# Reshaping a minibinder against a nonstructural protein

A phenylalanine on one of the target's strands marks the binding site, which also takes in nearby loops and a helix bearing both nonpolar and charged side chains. The target is a nonstructural protein, possibly a single domain of it, and the binder is a helical minibinder of 94 residues.

Target sequence: MIYNVYAIDDLKTTYLSPALAPSHAAAIRDFKLAYAQPGTPLHECPEDFRLVLLGTYDNSNGKLSACELEVIFDGKNLNAGEDAR

Starting binder: SEAEEERLQRQLDAIESEVNYAQMLLDAGQYDEFFAAARRLKRAFKRFARAAKDYVAEFGIEFLALYWRLVQLVSRAAEETGDDDAYDFLLDNN

Predicted structure:
Amino acid sequence: MIYNVYAIDDLKTTYLSPALAPSHAAAIRDFKLAYAQPGTPLHECPEDFRLVLLGTYDNSNGKLSACELEVIFDGKNLNAGEDAR
Amino acid sequence: SEAEEERLQRQLDAIESEVNYAQMLLDAGQYDEFFAAARRLKRAFKRFARAAKDYVAEFGIEFLALYWRLVQLVSRAAEETGDDDAYDFLLDNN
């Protein structure tokens, strides 16, 4: 099966550990789950973060292929319609 | 204070050890044990978030990196078990 490879990019520091997801929609769901936890810079300043596609991984043959980096979801859009308190 | 930061770092070190353990359970296909560990981890992250609320600059990136790992493990477990509701506990932030 071919997976997409994603990472959270902190614009002020470095990329976090890469993760596999079968689709952009699944990766975006995971990014939103990460955002929901209070006490992180992602929750406090989501505009500093982006979900980025890094490439693909085919688990049938172990082939990892890099792509040109693509922002899949901008962190500034995570708090749309959310009431903060 | 230096003492509070040392206590918080020990909490994160313990969380990291439990994330490593949860990953091992998932890699071994031990799903019931994995979800039990993941639920304990969610509670530990909630406790850490409260204890470290004034220290986001100092600990926030390490906290996020560990929590991102937990989210990824739970998402993988949900896919492997076919349980679409398996990650609902991650939304309990109270």

All structures and binding outcomes here are computed, and none has been measured. Each variant is made from the running best, initially the starting binder.

## 1. Valine 56 to leucine

Applied to the running best, valine 56 to leucine is predicted to be binding-neutral. Val56, in the binder's third helix, rests on target Pro41. Leucine also reaches target Thr40 and Glu44, while binder Leu90 loses target Leu33. The extra reach brings no net benefit, so valine stays.

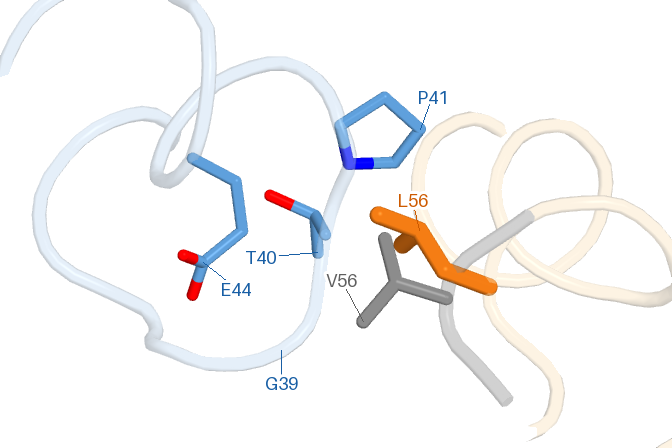
Valine 56 to leucine, with the old side chain gray, the new one orange, and target Gly39, Thr40, Pro41 and Glu44 blue. Each close-up shows one of several predicted models, with close polar atoms joined by dashes; some don't hold up in repeat predictions, and the text doesn't count them.

## 2. Leucine 64 to isoleucine, alanine 65 to glycine

The form with leucine 64 to isoleucine and alanine 65 to glycine is predicted to perform far worse than the running best. In helix 3, Leu64 nestles among target Leu16, Thr40, Leu42 and Phe49, whereas isoleucine trades Thr40 and Leu42 for Pro41. Glycine gives up a faint contact with target Leu16. Isoleucine's branching near the backbone may fit poorly, or glycine may loosen the helix. Neither is kept.

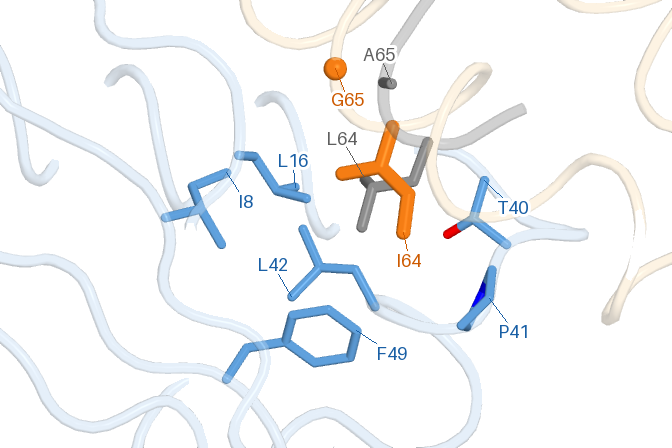
Leucine 64 to isoleucine and alanine 65 to glycine, near target Leu16, Thr40, Leu42 and Phe49.

## 3. Replacements at 44, 61, 63 and 79

Together, alanine 44 to aspartate, isoleucine 61 to methionine, phenylalanine 63 to leucine and glutamate 79 to phenylalanine are predicted to make a better binder than the running best. Asp44, in helix 2, has no steady target contact. In helix 3, Met61 retains target Pro41 and Phe49, and Leu63 retains target Gly39 and Thr40 but loses Gln37.

Where Glu79 only grazes target Pro22, phenylalanine lies against both Pro22 and Met1. This nonpolar contact plausibly helps, though its contribution is not isolated. All four replacements carry forward.

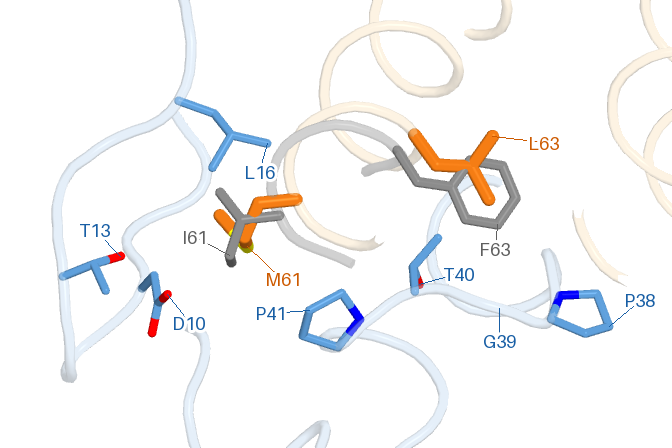
Phenylalanine 63 to leucine and isoleucine 61 to methionine, near target Gly39, Thr40 and Pro41.

## 4. Tyrosine 67 to glutamate, valine 71 to lysine

The variant with tyrosine 67 to glutamate and valine 71 to lysine is classed, by prediction, as strongly affinity-reducing. In helix 3, Tyr67 covers target Ala34 and Gln37, and Val71 covers target Asp30 and Leu33. Charges may suit this partly nonpolar surface poorly, but the variant cannot be placed reliably, so its contacts are unknown. It is dropped.

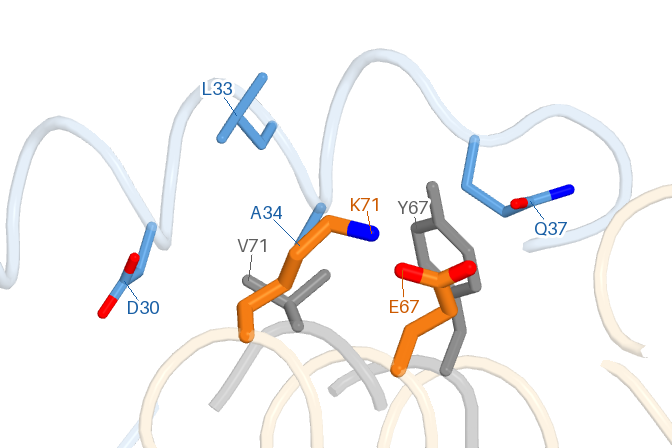
Tyrosine 67 to glutamate and valine 71 to lysine, with target Asp30, Leu33, Ala34 and Gln37.

## 5. Glutamine 72 to tyrosine

Carrying glutamine 72 to tyrosine, the design is expected to bind no differently from the running best. This helix 3 position keeps target Ala19 and exchanges a hydrogen bond to target Asp30 for contact with Leu20. Binder Trp68 also loses target Ala34. Gains and losses may cancel, and glutamine stays.

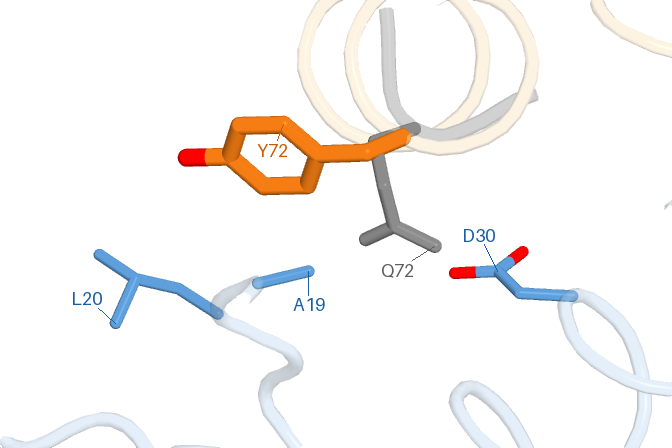
Glutamine 72 to tyrosine, beside target Ala19, Leu20 and Asp30.

## 6. Lysine 42 to arginine, glycine 60 to alanine

One would expect the variant with lysine 42 to arginine and glycine 60 to alanine to bind much more weakly than the running best. Arginine preserves helix 2's hydrogen bond to target Gln37. Gly60, in helix 3, skims target Gly39, Thr40 and Pro41. Alanine presses on Pro41, while binder Val56 and Leu63 lose target Gly39. The added methyl may hold the target loop away, although arginine could also be responsible. Both are discarded.

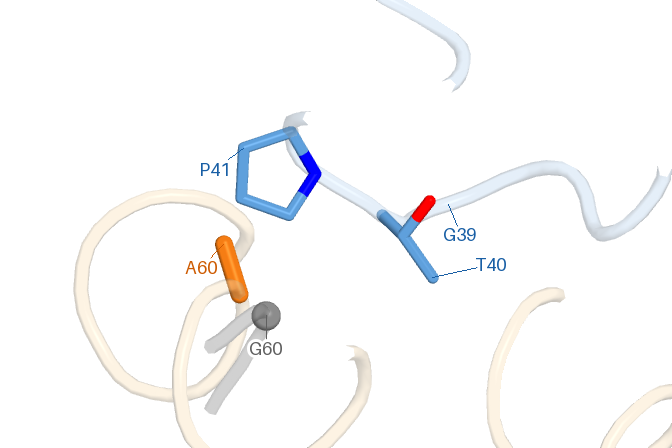
Glycine 60 to alanine, beside target Gly39, Thr40 and Pro41.

## 7. Alanine 65 to glycine

Applied alone to the running best, alanine 65 to glycine is computed to be binding-neutral. Either residue just brushes target Leu16, and new contacts from binder Met61 to target Asp10 and binder Trp68 to target Leu16 bring no evident advantage. Alanine stays. The result points toward isoleucine 64 as the problem in variant 2, though the background differs.

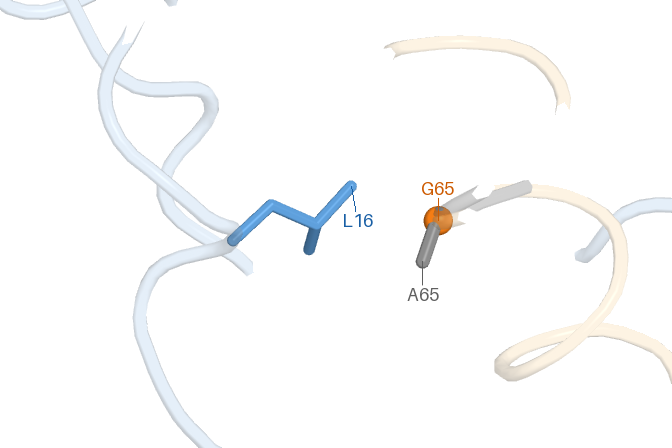
Alanine 65 to glycine, beside target Leu16.

## 8. Tyrosine 87 to valine

The tyrosine 87 to valine form is predicted to perform better than the running best. Both side chains meet target Arg29 and Leu33 from helix 4, so a compact nonpolar group seems sufficient. Binder Met61 gains target Asp10 and binder Trp68 gains target Leu16, but the same happens in neutral variant 7, so the contacts do not explain the improvement. Valine carries forward.

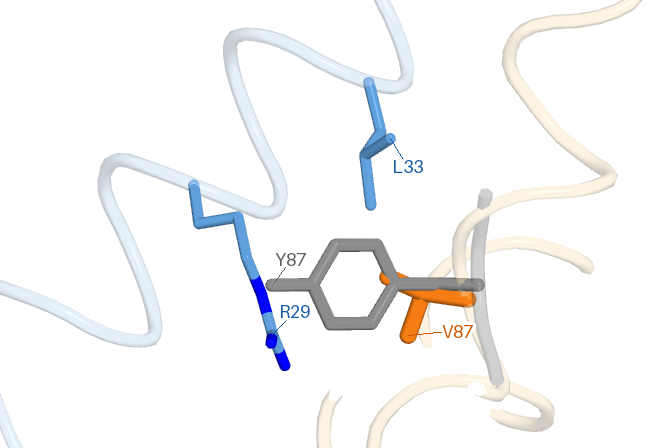
Tyrosine 87 to valine, beside target Arg29 and Leu33.

## 9. Valine 56 to leucine, leucine 64 to tyrosine

Valine 56 to leucine with leucine 64 to tyrosine is predicted to leave a much poorer binder than the running best. Position 56 shifts from target Gly39 to Pro41. Tyr64 keeps leucine's partners and adds target Ile8, but binder Met61 loses target Asp10 and Phe49, and binder Leu63 loses target Gly39. Since Leu56 is neutral in variant 1, the bulky tyrosine is the likelier cause. Neither is kept.

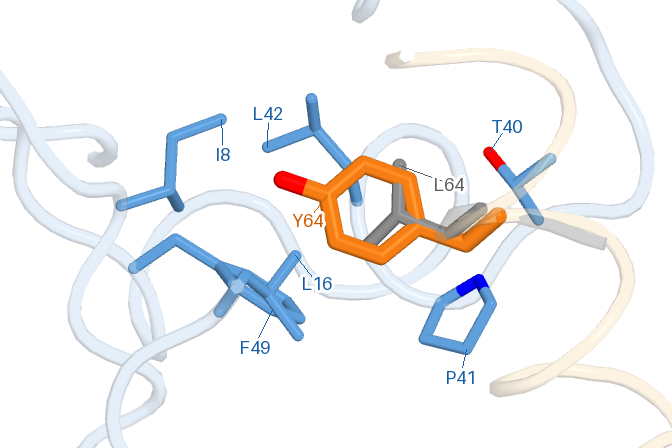
Leucine 64 to tyrosine, among target Ile8, Leu16, Leu42 and Phe49.

## 10. Leucine 64 to tyrosine, valine 87 to isoleucine

For leucine 64 to tyrosine with valine 87 to isoleucine, the predicted classification is strongly affinity-reducing. No dependable bound arrangement emerges, so new contacts cannot be read. Isoleucine is a modest change beside target Arg29 and Leu33, and suspicion again falls on tyrosine crowding the pocket at target Phe49. The running best stands.

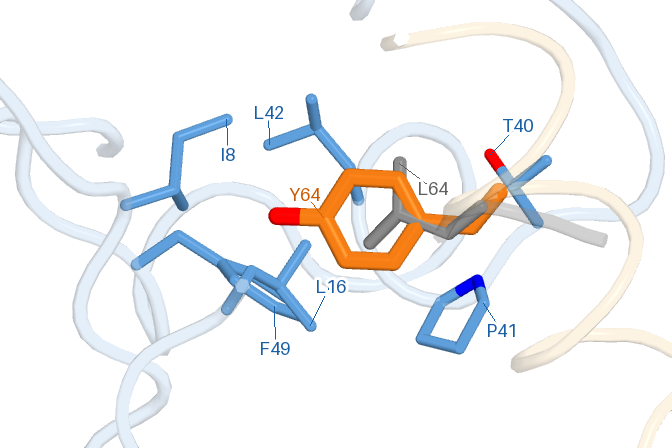
Leucine 64 to tyrosine, with target Leu16, Thr40, Leu42 and Phe49.

## 11. Replacements at 64, 71, 72 and 87

Carrying leucine 64 to histidine, valine 71 to glutamate, glutamine 72 to leucine and valine 87 to tryptophan, the design is expected to be a far weaker binder than the running best. Its position on the target is uncertain, leaving only chemical guesses. Histidine brings polarity to a nonpolar pocket, glutamate may repel target Asp30, leucine cannot hydrogen-bond to that aspartate, and tryptophan adds bulk. None is retained.

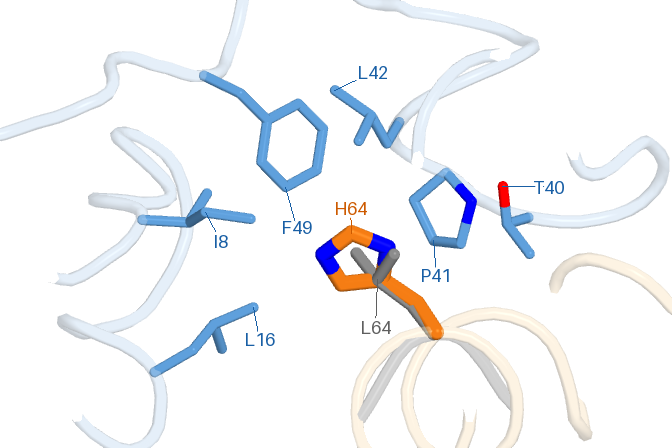
Leucine 64 to histidine, with target Ile8, Leu16, Leu42 and Phe49.

## 12. Tyrosine 67 to phenylalanine, glutamine 72 to asparagine

One would expect the variant with tyrosine 67 to phenylalanine and glutamine 72 to asparagine to bind more tightly than the running best. Phe67 still covers target Ala34 and Gln37. The shorter Asn72 keeps target Ala19 without the hydrogen bond to Asp30, while binder Met61 and Trp68 lose target Asp10 and Ala34, respectively.

These losses do not explain the gain. Perhaps a ring without a hydroxyl is easier to bury, but neither replacement is tested alone. Both carry forward.

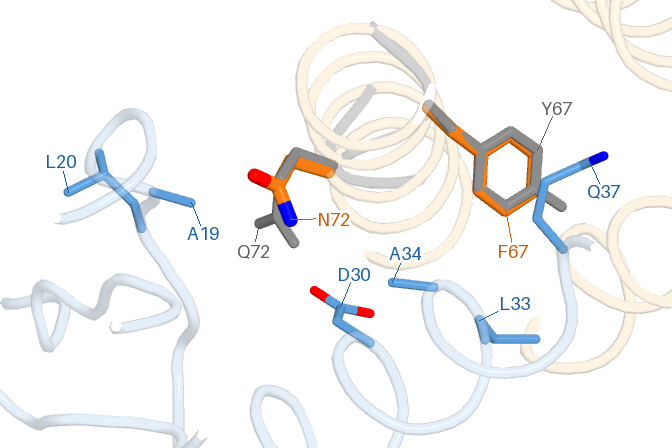
Tyrosine 67 to phenylalanine and glutamine 72 to asparagine, near target Ala19, Asp30, Ala34 and Gln37.

## 13. Replacements at 56, 63, 72 and 87

Applied to the running best, valine 56 to leucine, leucine 63 to glycine, asparagine 72 to glutamine and valine 87 to tyrosine are predicted to disfavor binding. Gln72 and Tyr87 hydrogen-bond to target Asp30 and Arg29, respectively, and Leu56 trades target Gly39 for Pro41 and Glu44. However, Gly63 lets go of target Gly39 and Thr40, and binder Phe79 loses target Pro22. The hydrogen bonds apparently cannot offset the other changes, and the set is dropped.

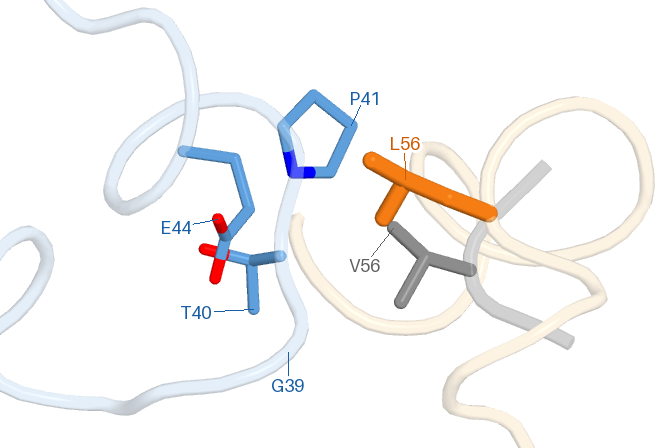
Valine 56 to leucine, near target Gly39, Thr40, Pro41 and Glu44.

## 14. Lysine 42 to proline, tryptophan 68 to alanine

The form with lysine 42 to proline and tryptophan 68 to alanine is modelled as performing worse than the running best. From helix 3, Trp68 spans target Ile8, Leu16, Ala19 and Asp30 and hydrogen-bonds to the backbone of Ser17. Alanine scarcely reaches target Ile8 and Ala34. Proline loses the bond to target Gln37 and may distort helix 2.

Binder Asn93 also leaves target Ala36 and Pro38. New contacts from binder Phe45 and Asn72 to target Gln37 and Leu20 seem not to compensate, and neither replacement is kept.

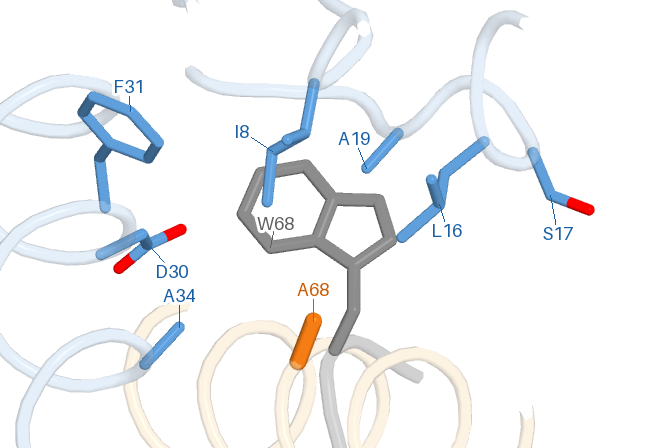
Tryptophan 68 to alanine, among target Ile8, Leu16, Ser17, Ala19 and Asp30.

## 15. Alanine 49 to glutamine, leucine 64 to phenylalanine

Alanine 49 to glutamine with leucine 64 to phenylalanine is predicted to give a much poorer binder than the running best. Binder Gln49, in helix 2, settles on target Pro38, which alanine only grazes. Phe64 adds target Ile8 and Pro41, and binder Trp68 and Val71 gain target Ala34. Added contacts do not account for the decline, although an oversized ring at 64 would fit the tyrosine results. Both are discarded.

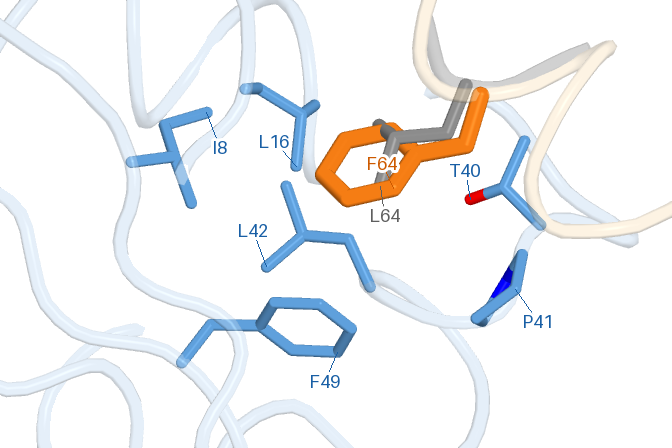
Leucine 64 to phenylalanine, among target Ile8, Leu16, Pro41, Leu42 and Phe49.

## 16. Leucine 63 to valine

Leucine 63 to valine is classed, by computation, as affinity-neutral. The shorter side chain holds target Thr40 but loses Gly39, while binder Phe45 gains a backbone hydrogen bond to target Gln37. The position seems to tolerate a smaller nonpolar group, but leucine stays.

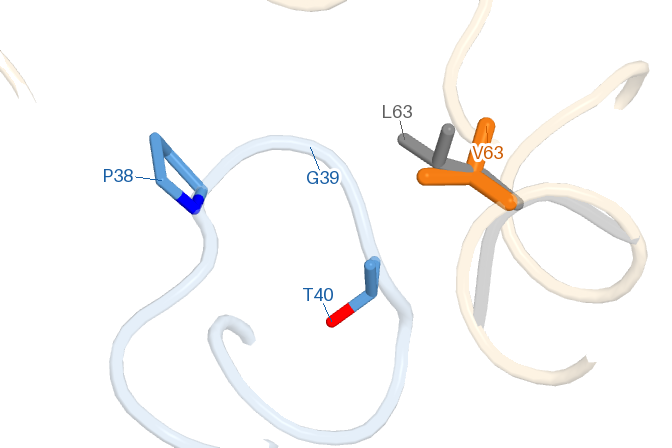
Leucine 63 to valine, beside target Pro38, Gly39 and Thr40.

## 17. Phenylalanine 45 to histidine, asparagine 72 to arginine

Carrying phenylalanine 45 to histidine and asparagine 72 to arginine, the design is expected to be a weaker binder than the running best. Position 45, in helix 2, only brushes target Gln37 either way. Arg72 keeps target Ala19, forms a salt bridge with target Asp30 and hydrogen-bonds to the backbone of target Leu20. These contacts leave the decline unexplained. Immobilizing arginine may be costly, or histidine may weaken the binder's own packing. Neither is kept.

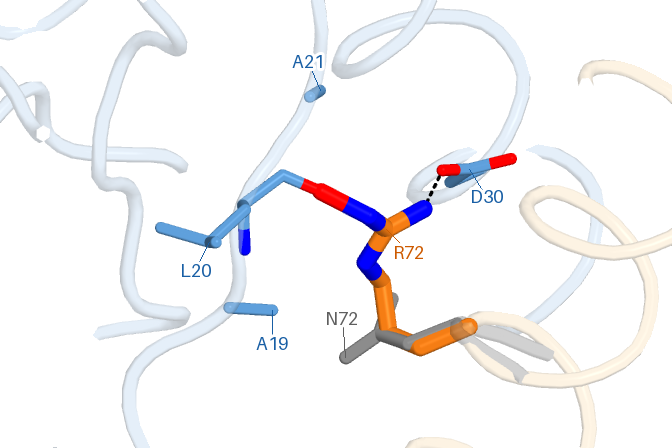
Asparagine 72 to arginine, beside target Ala19, Leu20, Ala21 and Asp30.

## The resulting design

The overall best is variant 12, which includes the replacements from variants 3 and 8. It is predicted to bind far better than the starting binder, with a confidently modelled interface.

Final binder: SEAEEERLQRQLDAIESEVNYAQMLLDAGQYDEFFAAARRLKRDFKRFARAAKDYVAEFGMELLALFWRLVNLVSRAAFETGDDDAVDFLLDNN

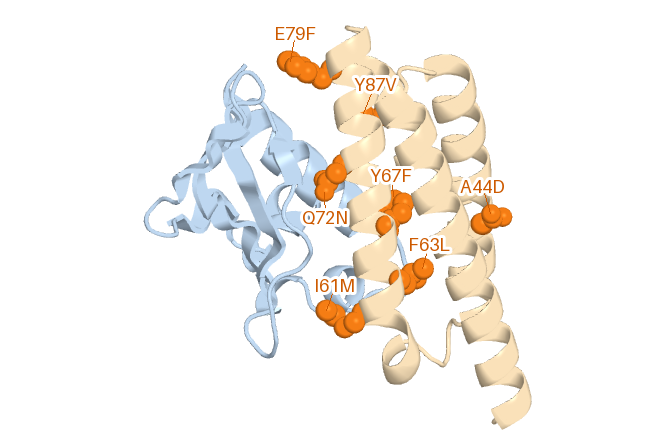
The final complex, with the target pale blue, the binder pale orange, and side chains that differ from the start as orange spheres.

## What this target wants from a binder

The predictions favor a largely nonpolar face on binder helix 3. They prefer leucine at 64, against target Leu16, Thr40, Leu42 and Phe49. Every variant with isoleucine, histidine or a larger aromatic ring there fares far worse, though each carries other replacements too. The favored face also has tryptophan at 68, phenylalanine at 67 and 79, methionine at 61, valine at 71 and glycine at 60, all judged from combined changes. Positions 56 and 63 accept either valine or leucine.

On binder helix 4, valine is favored over tyrosine at 87, the only gain traced to a single replacement, and it joins Leu90 and Leu91 around target Leu33. Binder Lys42, Ser75 and Asn93 supply hydrogen bonds to target Gln37, Asp30 and the Ala36 backbone, respectively, while position 72 appears not to need one.

The predictions argue against charging binder positions 67 and 71 together, and suggest caution about enlarging 60 or 64, shrinking 68, or placing proline at 42. They favor side chains that fit the available space over those that merely add contacts.